Side-chain recognition between a minibinder and a DUF961 protein

The target is a DUF961 domain-containing protein from Bacillota, and the sequence used here may be a single domain of it.

Target sequence: MKITDLIIDPKSLGSKLWLVEVSPAYEYQNNRRTDTVLGYRYTVALPEKCLEKVNVRIDGEKRMDTPDGYAEVRFDGLEVFIYWSQGQPQVGARAAGVHLVNPKA

The binder is a 79-residue miniprotein with this starting sequence: SSNQAFFPPVTQMMIILRMLEESRREFLAEPDDEGLRRKLREVYDYARRLYRRFRREVRPYAAQVERAIREAERALFGQ

Predicted structure:
Amino acid sequence: MKITDLIIDPKSLGSKLWLVEVSPAYEYQNNRRTDTVLGYRYTVALPEKCLEKVNVRIDGEKRMDTPDGYAEVRFDGLEVFIYWSQGQPQVGARAAGVHLVNPKA
Amino acid sequence: SSNQAFFPPVTQMMIILRMLEESRREFLAEPDDEGLRRKLREVYDYARRLYRRFRREVRPYAAQVERAIREAERALFGQ
Repeated sequence: MKITDLIIDPKSLGSKLWLVEVSPAYEYQNNRRTDTVLGYRYTVALPEKCLEKVNVRIDGEKRMDTPDGYAEVRFDGLEVFIYWSQGQPQVGARAAGVHLVNPKA
Repeated sequence: SSNQAFFPPVTQMMIILRMLEESRREFLAEPDDEGLRRKLREVYDYARRLYRRFRREVRPYAAQVERAIREAERALFGQ
């Protein structure tokens, strides 16, 4: 198996994604944060993975606010990847959109 | 700690090998960048620990793993 054949299936995060926080994702220049907001981070907890958290980046305008407690969500075009931070691998993700699962009618 | 350790051992190993190859490429393109050297060294050290820990599980890929580690070693310490 080649490394290029090893695609991280987003279903590896489990069947339920619980949004707990929405925060701005800023542009950085020369390792300093600018005031430019490129998009938003949607922090989801993974109930099937010991409530481990993953940040999902969606560029552009904010799609929803931080919920009271948590909200079950689904993402459009979810891609999962691993990146290096603070001396160890971290799970990251990006998507094109986000929607509540079973919103109140 | 590695909260992302819920992936299967082979998957973890292959992801780290990709990071190792990418970090090696970045470093070799800018060998005077101490940040890139440090990153490559950290990924290299982690890859070796992971390989030691999951040696049985990743045995079918041992040649690929060892080659990637040796290439990073050469970039960091060899000429």

The site on the target draws on three stretches of chain: the amino-terminal region from Met1 to Leu13, a segment from Leu46 to Val54, and the strands and connecting loop from Ile82 to Val91. All structures and binding outcomes described here are computed predictions, not measurements. The starting design, for which no reliable bound pose is predicted, serves as the first lead.

With Q4F in place, the binder is predicted to outbind the starting design by a wide margin. A defined complex appears, in which Phe4, in the binder's amino-terminal loop, rests against target Ile82 and Pro89. An aromatic ring probably covers these nonpolar side chains better than the polar amide of glutamine can. This design becomes the current lead.

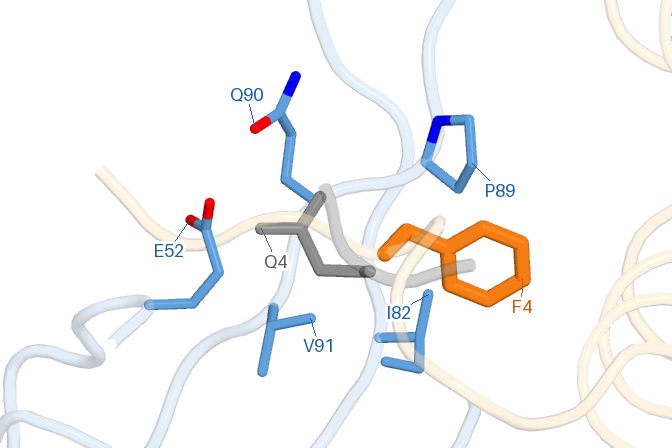
Q4F, with the old side chain in gray, the new one in orange, and target Glu52, Ile82, Pro89, Gln90 and Val91 in blue. Here and below, any dashes link polar atoms that lie close in one sampled model; some don't hold up in repeat predictions, and the text doesn't count them.

Once Y46N is in the sequence, predicted affinity is far lower. In the current lead, Tyr46 of the binder's second helix lies against target Trp84 and Pro89, whereas the asparagine design has no dependable pose. Tryptophan and proline both pair well with aromatic rings, and a short amide presumably cannot supply that surface. Tyrosine stays.

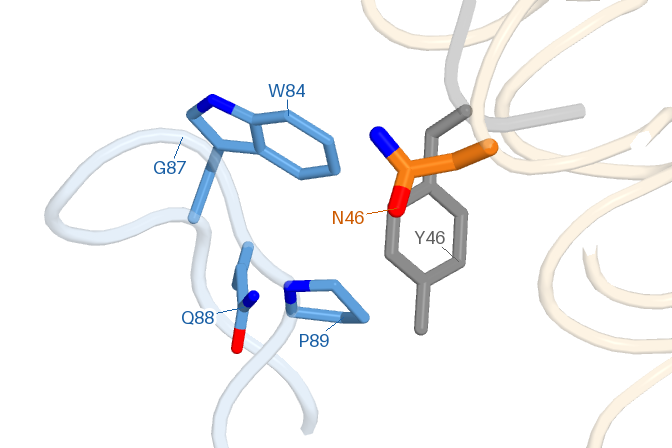
Y46N beside target Trp84, Gly87, Gln88 and Pro89.

K39M is expected to make the binder neither tighter nor looser than the current lead. Binder Lys39, in the second helix, leans on target Trp84. Methionine keeps that contact and reaches target Ile3, while binder Ser2 gains a hydrogen bond to the backbone of target Pro89. The added contacts bring no evident benefit, and the mutation is not kept.

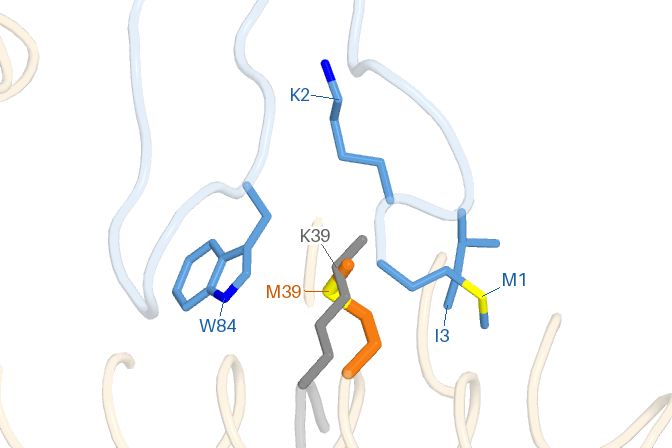
K39M with target Met1, Lys2, Ile3 and Trp84.

With E42N in place, the modelled binder underperforms the current lead. Glu42, in the binder's second helix, both presses against target Trp84 and forms a hydrogen bond with it, but asparagine only grazes that residue. The shorter, neutral side chain is probably a poorer partner for the indole NH, so glutamate is retained.

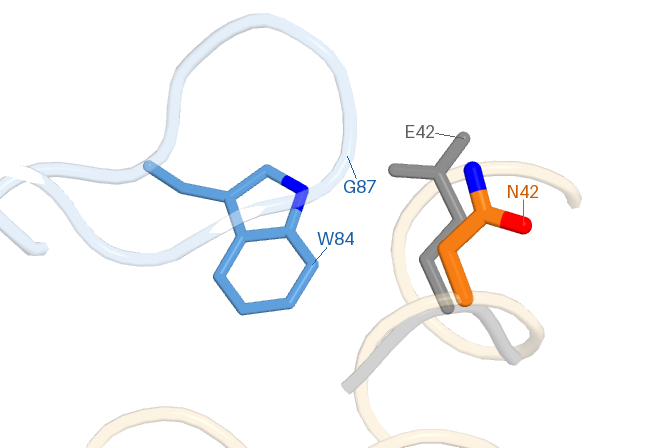
E42N next to target Trp84 and Gly87.

Once P8Y is introduced, computed affinity falls sharply. Pro8 sits in the binder's loop and just brushes target Lys49, and with tyrosine there the binder cannot be placed reliably. So slight a contact does not explain the loss. Proline may hold the loop in a useful shape, or the bulky ring may not fit. The current lead stands.

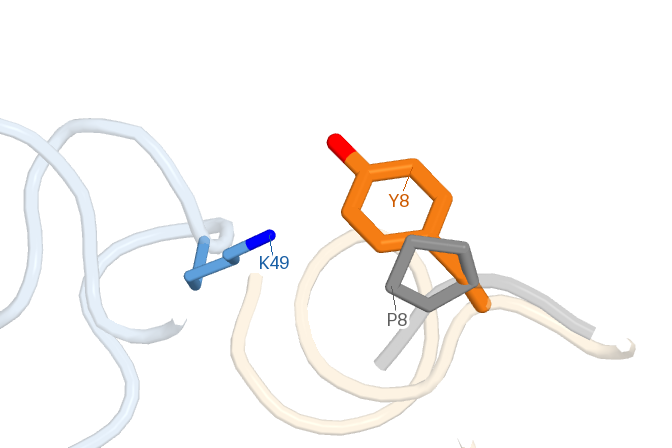
P8Y near target Lys49, with the variant laid onto the earlier design's pose.

E26M leaves predicted binding about as tight as before. Position 26 lies in the binder's first helix, and neither glutamate nor methionine makes a lasting contact with the target from there. A nonpolar side chain presumably gains little where it has nothing to bury against. The mutation is set aside.

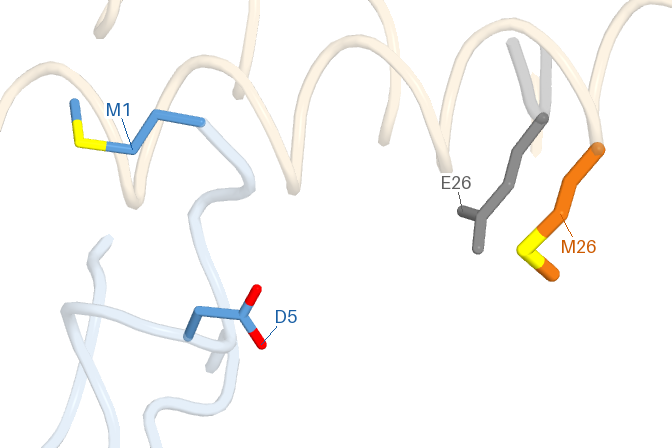
E26M shown with target Met1 and Asp5.

With Y46V in place, the binder is predicted to bind less well than the current lead. Valine in the second helix still touches target Trp84, but it gives up the contact that tyrosine makes with target Pro89. This suggests that a small branched side chain covers only part of the surface that the ring spans. Valine is not adopted.

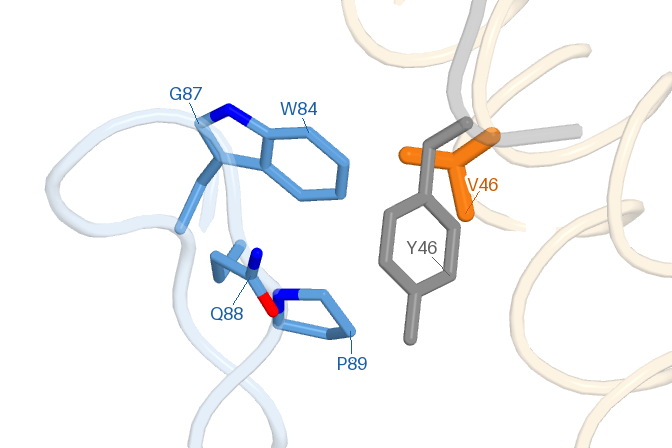
Y46V with target Trp84, Gly87, Gln88 and Pro89.

Once I16Y is in the sequence, affinity is expected to be much lower. Ile16, in the binder's first helix, sits against target Pro89, and the tyrosine design yields no well-defined complex. Binder Phe4 and Tyr46 already meet the same proline, so another large ring may crowd the space around it. Isoleucine remains.

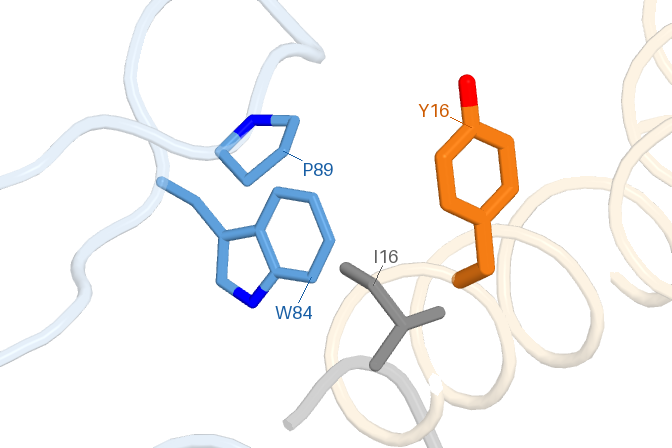
I16Y beside target Trp84 and Pro89.

N3H makes the modelled binder neither stronger nor weaker than the current lead. Asn3, in the binder's loop, contacts target Glu52. Histidine keeps this contact, extends to target Lys53, Val54 and Val91, and forms hydrogen bonds with target Glu52 and the Lys53 backbone. The richer contacts do not translate into a gain, perhaps because the new hydrogen bonds merely replace bonds to water. Asparagine is kept.

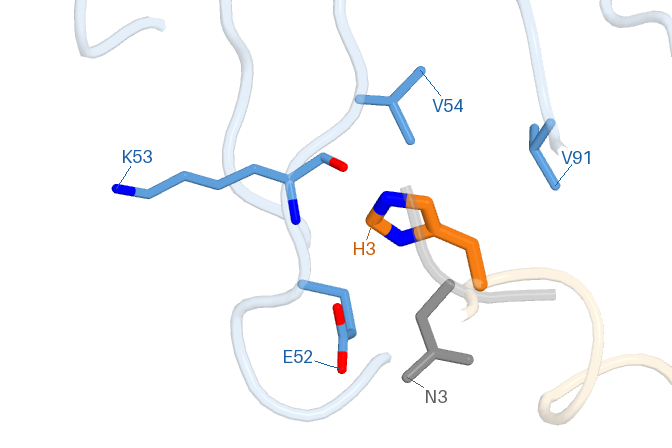
N3H among target Glu52, Lys53, Val54 and Val91.

With S2E in place, the binder is predicted to match the current lead. Ser2, near the start of the binder's loop, skims target Gln90 and Val91, and glutamate makes an equally faint contact with target Glu52. Binder Phe7 also loses its contact with target Ser12. Neither side chain at position 2 is much engaged, which may explain the indifference. The mutation is dropped.

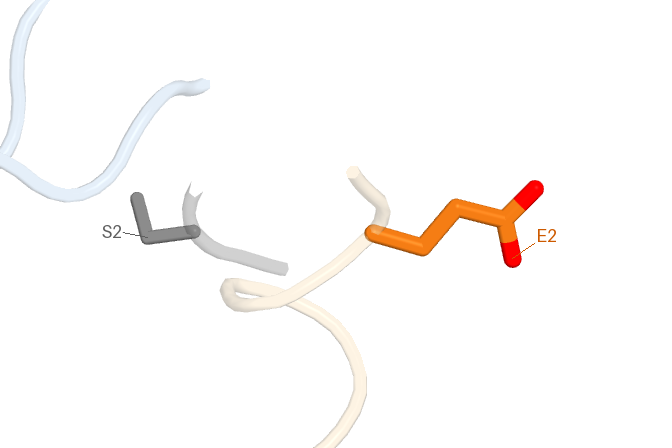
S2E, with the old binder laid onto the new pose and no target residue close enough to be drawn.

Once K39E is introduced, computed affinity is essentially unchanged. Glutamate in the binder's second helix meets target Met1 in place of the Trp84 that lysine touches, and binder Phe6 picks up a contact with target Val54. Positive, neutral and negative side chains all fare alike at position 39, so its charge seems to matter little. Lysine stays.

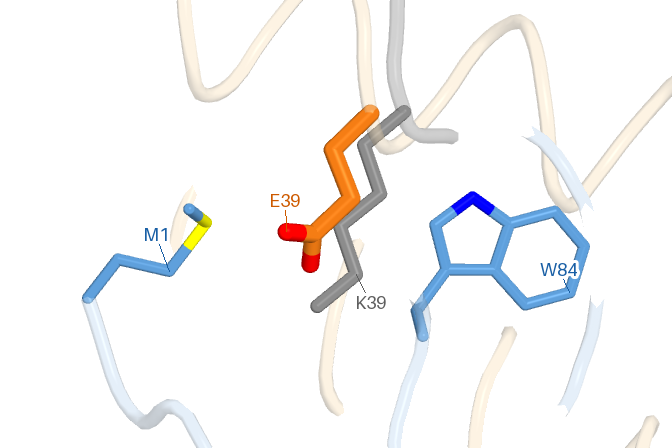
K39E with target Met1 and Trp84.

Y46K is predicted to make a far looser binder than the current lead. The contacts of binder Tyr46 with target Trp84 and Pro89 give way to an uncertain pose. Lysine is long and can interact favorably with tryptophan, but a flexible, charged chain is apparently no substitute for a flat ring here. The mutation is discarded.

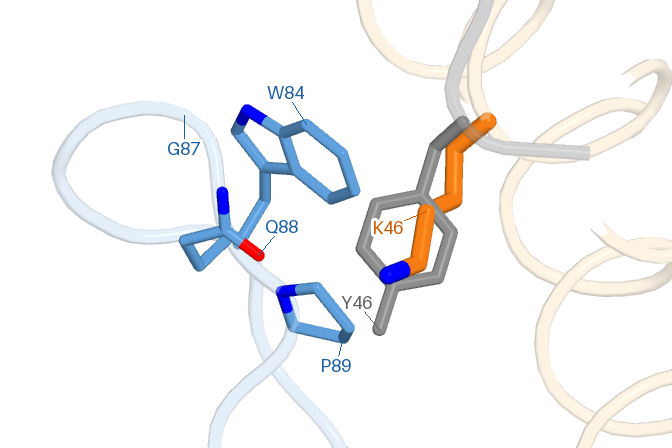
Y46K near target Trp84, Gly87, Gln88 and Pro89.

With V43W in place, the modelled binder falls far short of the current lead. Val43, in the binder's second helix, fits against target Trp84, and tryptophan at this position leaves no convincing bound arrangement. Binder residues 39, 42 and 46 gather around the same target side chain, probably leaving too little room for a second indole. Valine is retained.

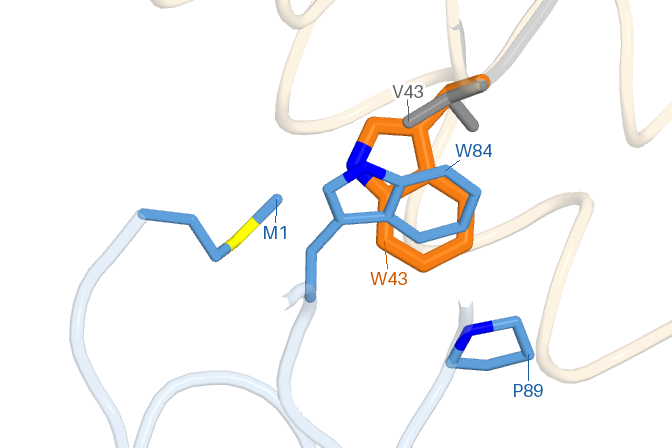
V43W laid onto the earlier design's pose, with target Met1, Trp84 and Pro89.

Once E42K is in the sequence, predicted affinity is lower. Lysine loses the hydrogen bond that binder Glu42 makes with target Trp84 and scarcely reaches the ring. Binder Met19 also parts from target Tyr83, and binder Lys39 from target Trp84. In the loop, binder Ser2 and Asn3 gain hydrogen bonds to the target backbone at Pro89 and Val91, respectively, and binder Phe6 meets target Val54, but these do not compensate. Both replacements of Glu42 thus suggest that its hold on the tryptophan matters, and glutamate remains.

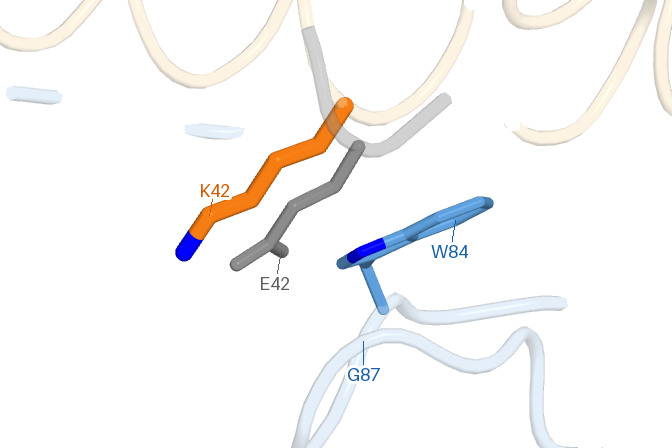
E42K beside target Trp84 and Gly87.

Y46L is expected to make the binder much looser. Where binder Tyr46 bridges target Trp84 and Pro89, leucine gives no trustworthy pose. All four replacements trail tyrosine, which implies that the position needs the shape of the ring and that nonpolar character alone is insufficient. The contacts do not explain why valine costs less than leucine. The current lead is unchanged.

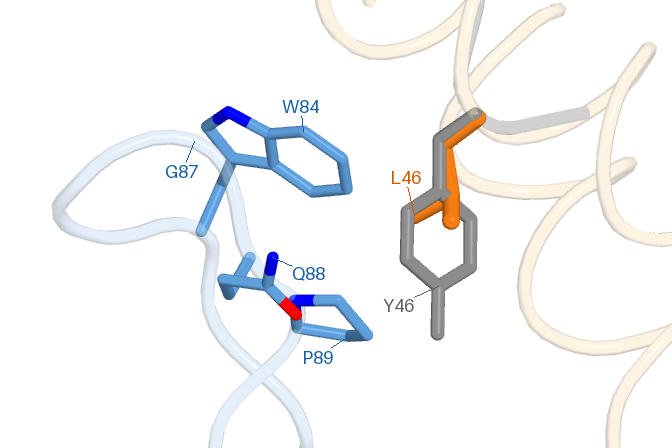
Y46L laid onto the earlier design's pose, with target Trp84, Gly87, Gln88 and Pro89.

With F6I in place, the binder is predicted to outbind the current lead by a large margin. Phe6, in the binder's loop, lies against the charged target residues Lys49 and Glu52. Isoleucine keeps both contacts, adds target Leu46 and Val91, and forms a hydrogen bond to Lys49 through its own backbone. Binder Ser2 and Asn3 gain hydrogen bonds to the target backbone at Pro89 and Val91, while binder Met19 leaves target Tyr83. Those three shifts also accompany E42K, so the gain more plausibly comes from the compact, branched side chain settling onto nonpolar surface that the ring misses. The current lead is now Q4F+F6I.

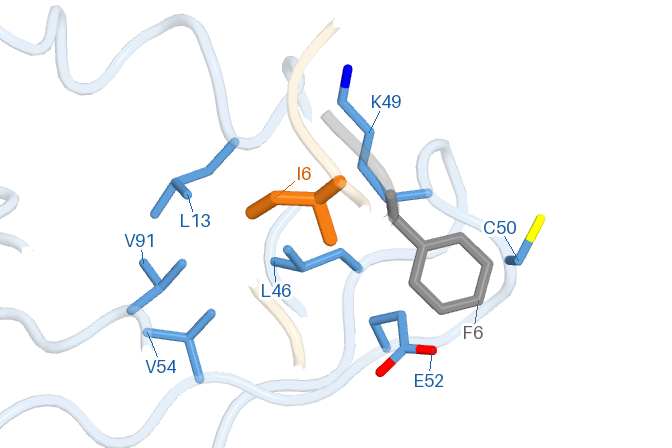
F6I among target Leu13, Leu46, Lys49, Cys50, Glu52, Val54 and Val91.

Once R18V is added, computed affinity is far higher. Arg18, in the binder's first helix, forms a hydrogen bond with the backbone of target Leu6, and valine trades this for nonpolar contact with target Met1 and Ile3. Binder Met19 now meets target Ile3, binder Glu22 meets target Lys2, and binder Ser2 meets target Gln88. The backbone hydrogen bond from binder Ile6 to target Lys49 disappears, as does the contact of binder Ile15 with target Ile8. A small nonpolar residue probably lets the target's amino terminus lie closer along the helix than a long, charged one does. The mutation is carried forward.

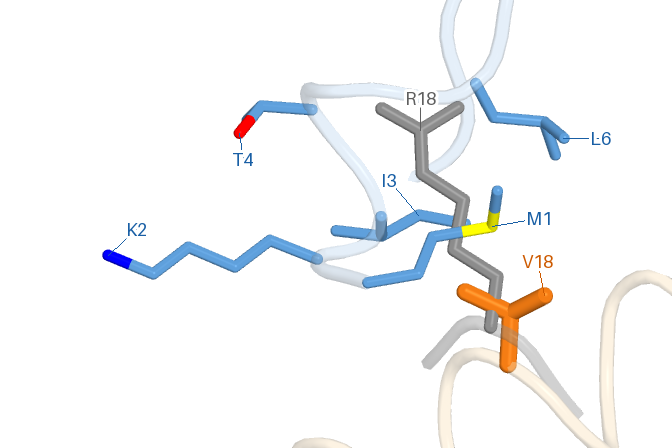
R18V with target Met1, Lys2, Ile3, Thr4 and Leu6.

The best design of the series is Q4F+F6I+R18V, which has a confidently modelled interface and is predicted to bind far better than the starting design.

Its sequence: SSNFAIFPPVTQMMIILVMLEESRREFLAEPDDEGLRRKLREVYDYARRLYRRFRREVRPYAAQVERAIREAERALFGQ

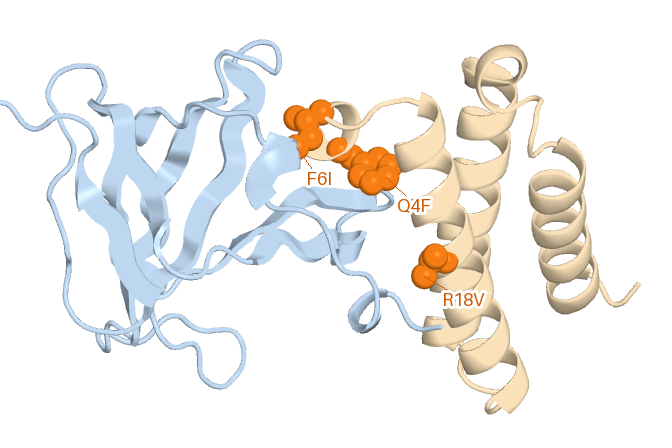
The whole final complex, with the target in pale blue, the binder in pale orange, and the side chains of Q4F+F6I+R18V as orange spheres.

Against this target, the predictions favor nonpolar side chains of well-matched size in three parts of the binder. In the loop, they favor an aromatic Phe4 on target Ile82 and Pro89, a branched Ile6 reaching target Leu46 and Val91, and proline at position 8. Binder Phe7 adds nonpolar contact nearby, and binder Ser2 and Asn3 form hydrogen bonds with the target backbone. In the first helix, the preference is for compact aliphatic residues, Ile16 on target Pro89 and Val18 on target Met1 and Ile3, with binder Ile15, Met19 and Glu22 completing that face. In the second helix, the predictions favor surrounding target Trp84 with a hydrogen-bonding Glu42, a small Val43 and an aromatic Tyr46.

The predictions disfavor large rings at binder positions 6, 8, 16 and 43, glutamine at 4, arginine at 18, and every tested replacement of Glu42 or Tyr46. Binder positions 2, 3, 26 and 39 tolerate the mutations tried, but even those that add contacts bring no predicted gain in affinity.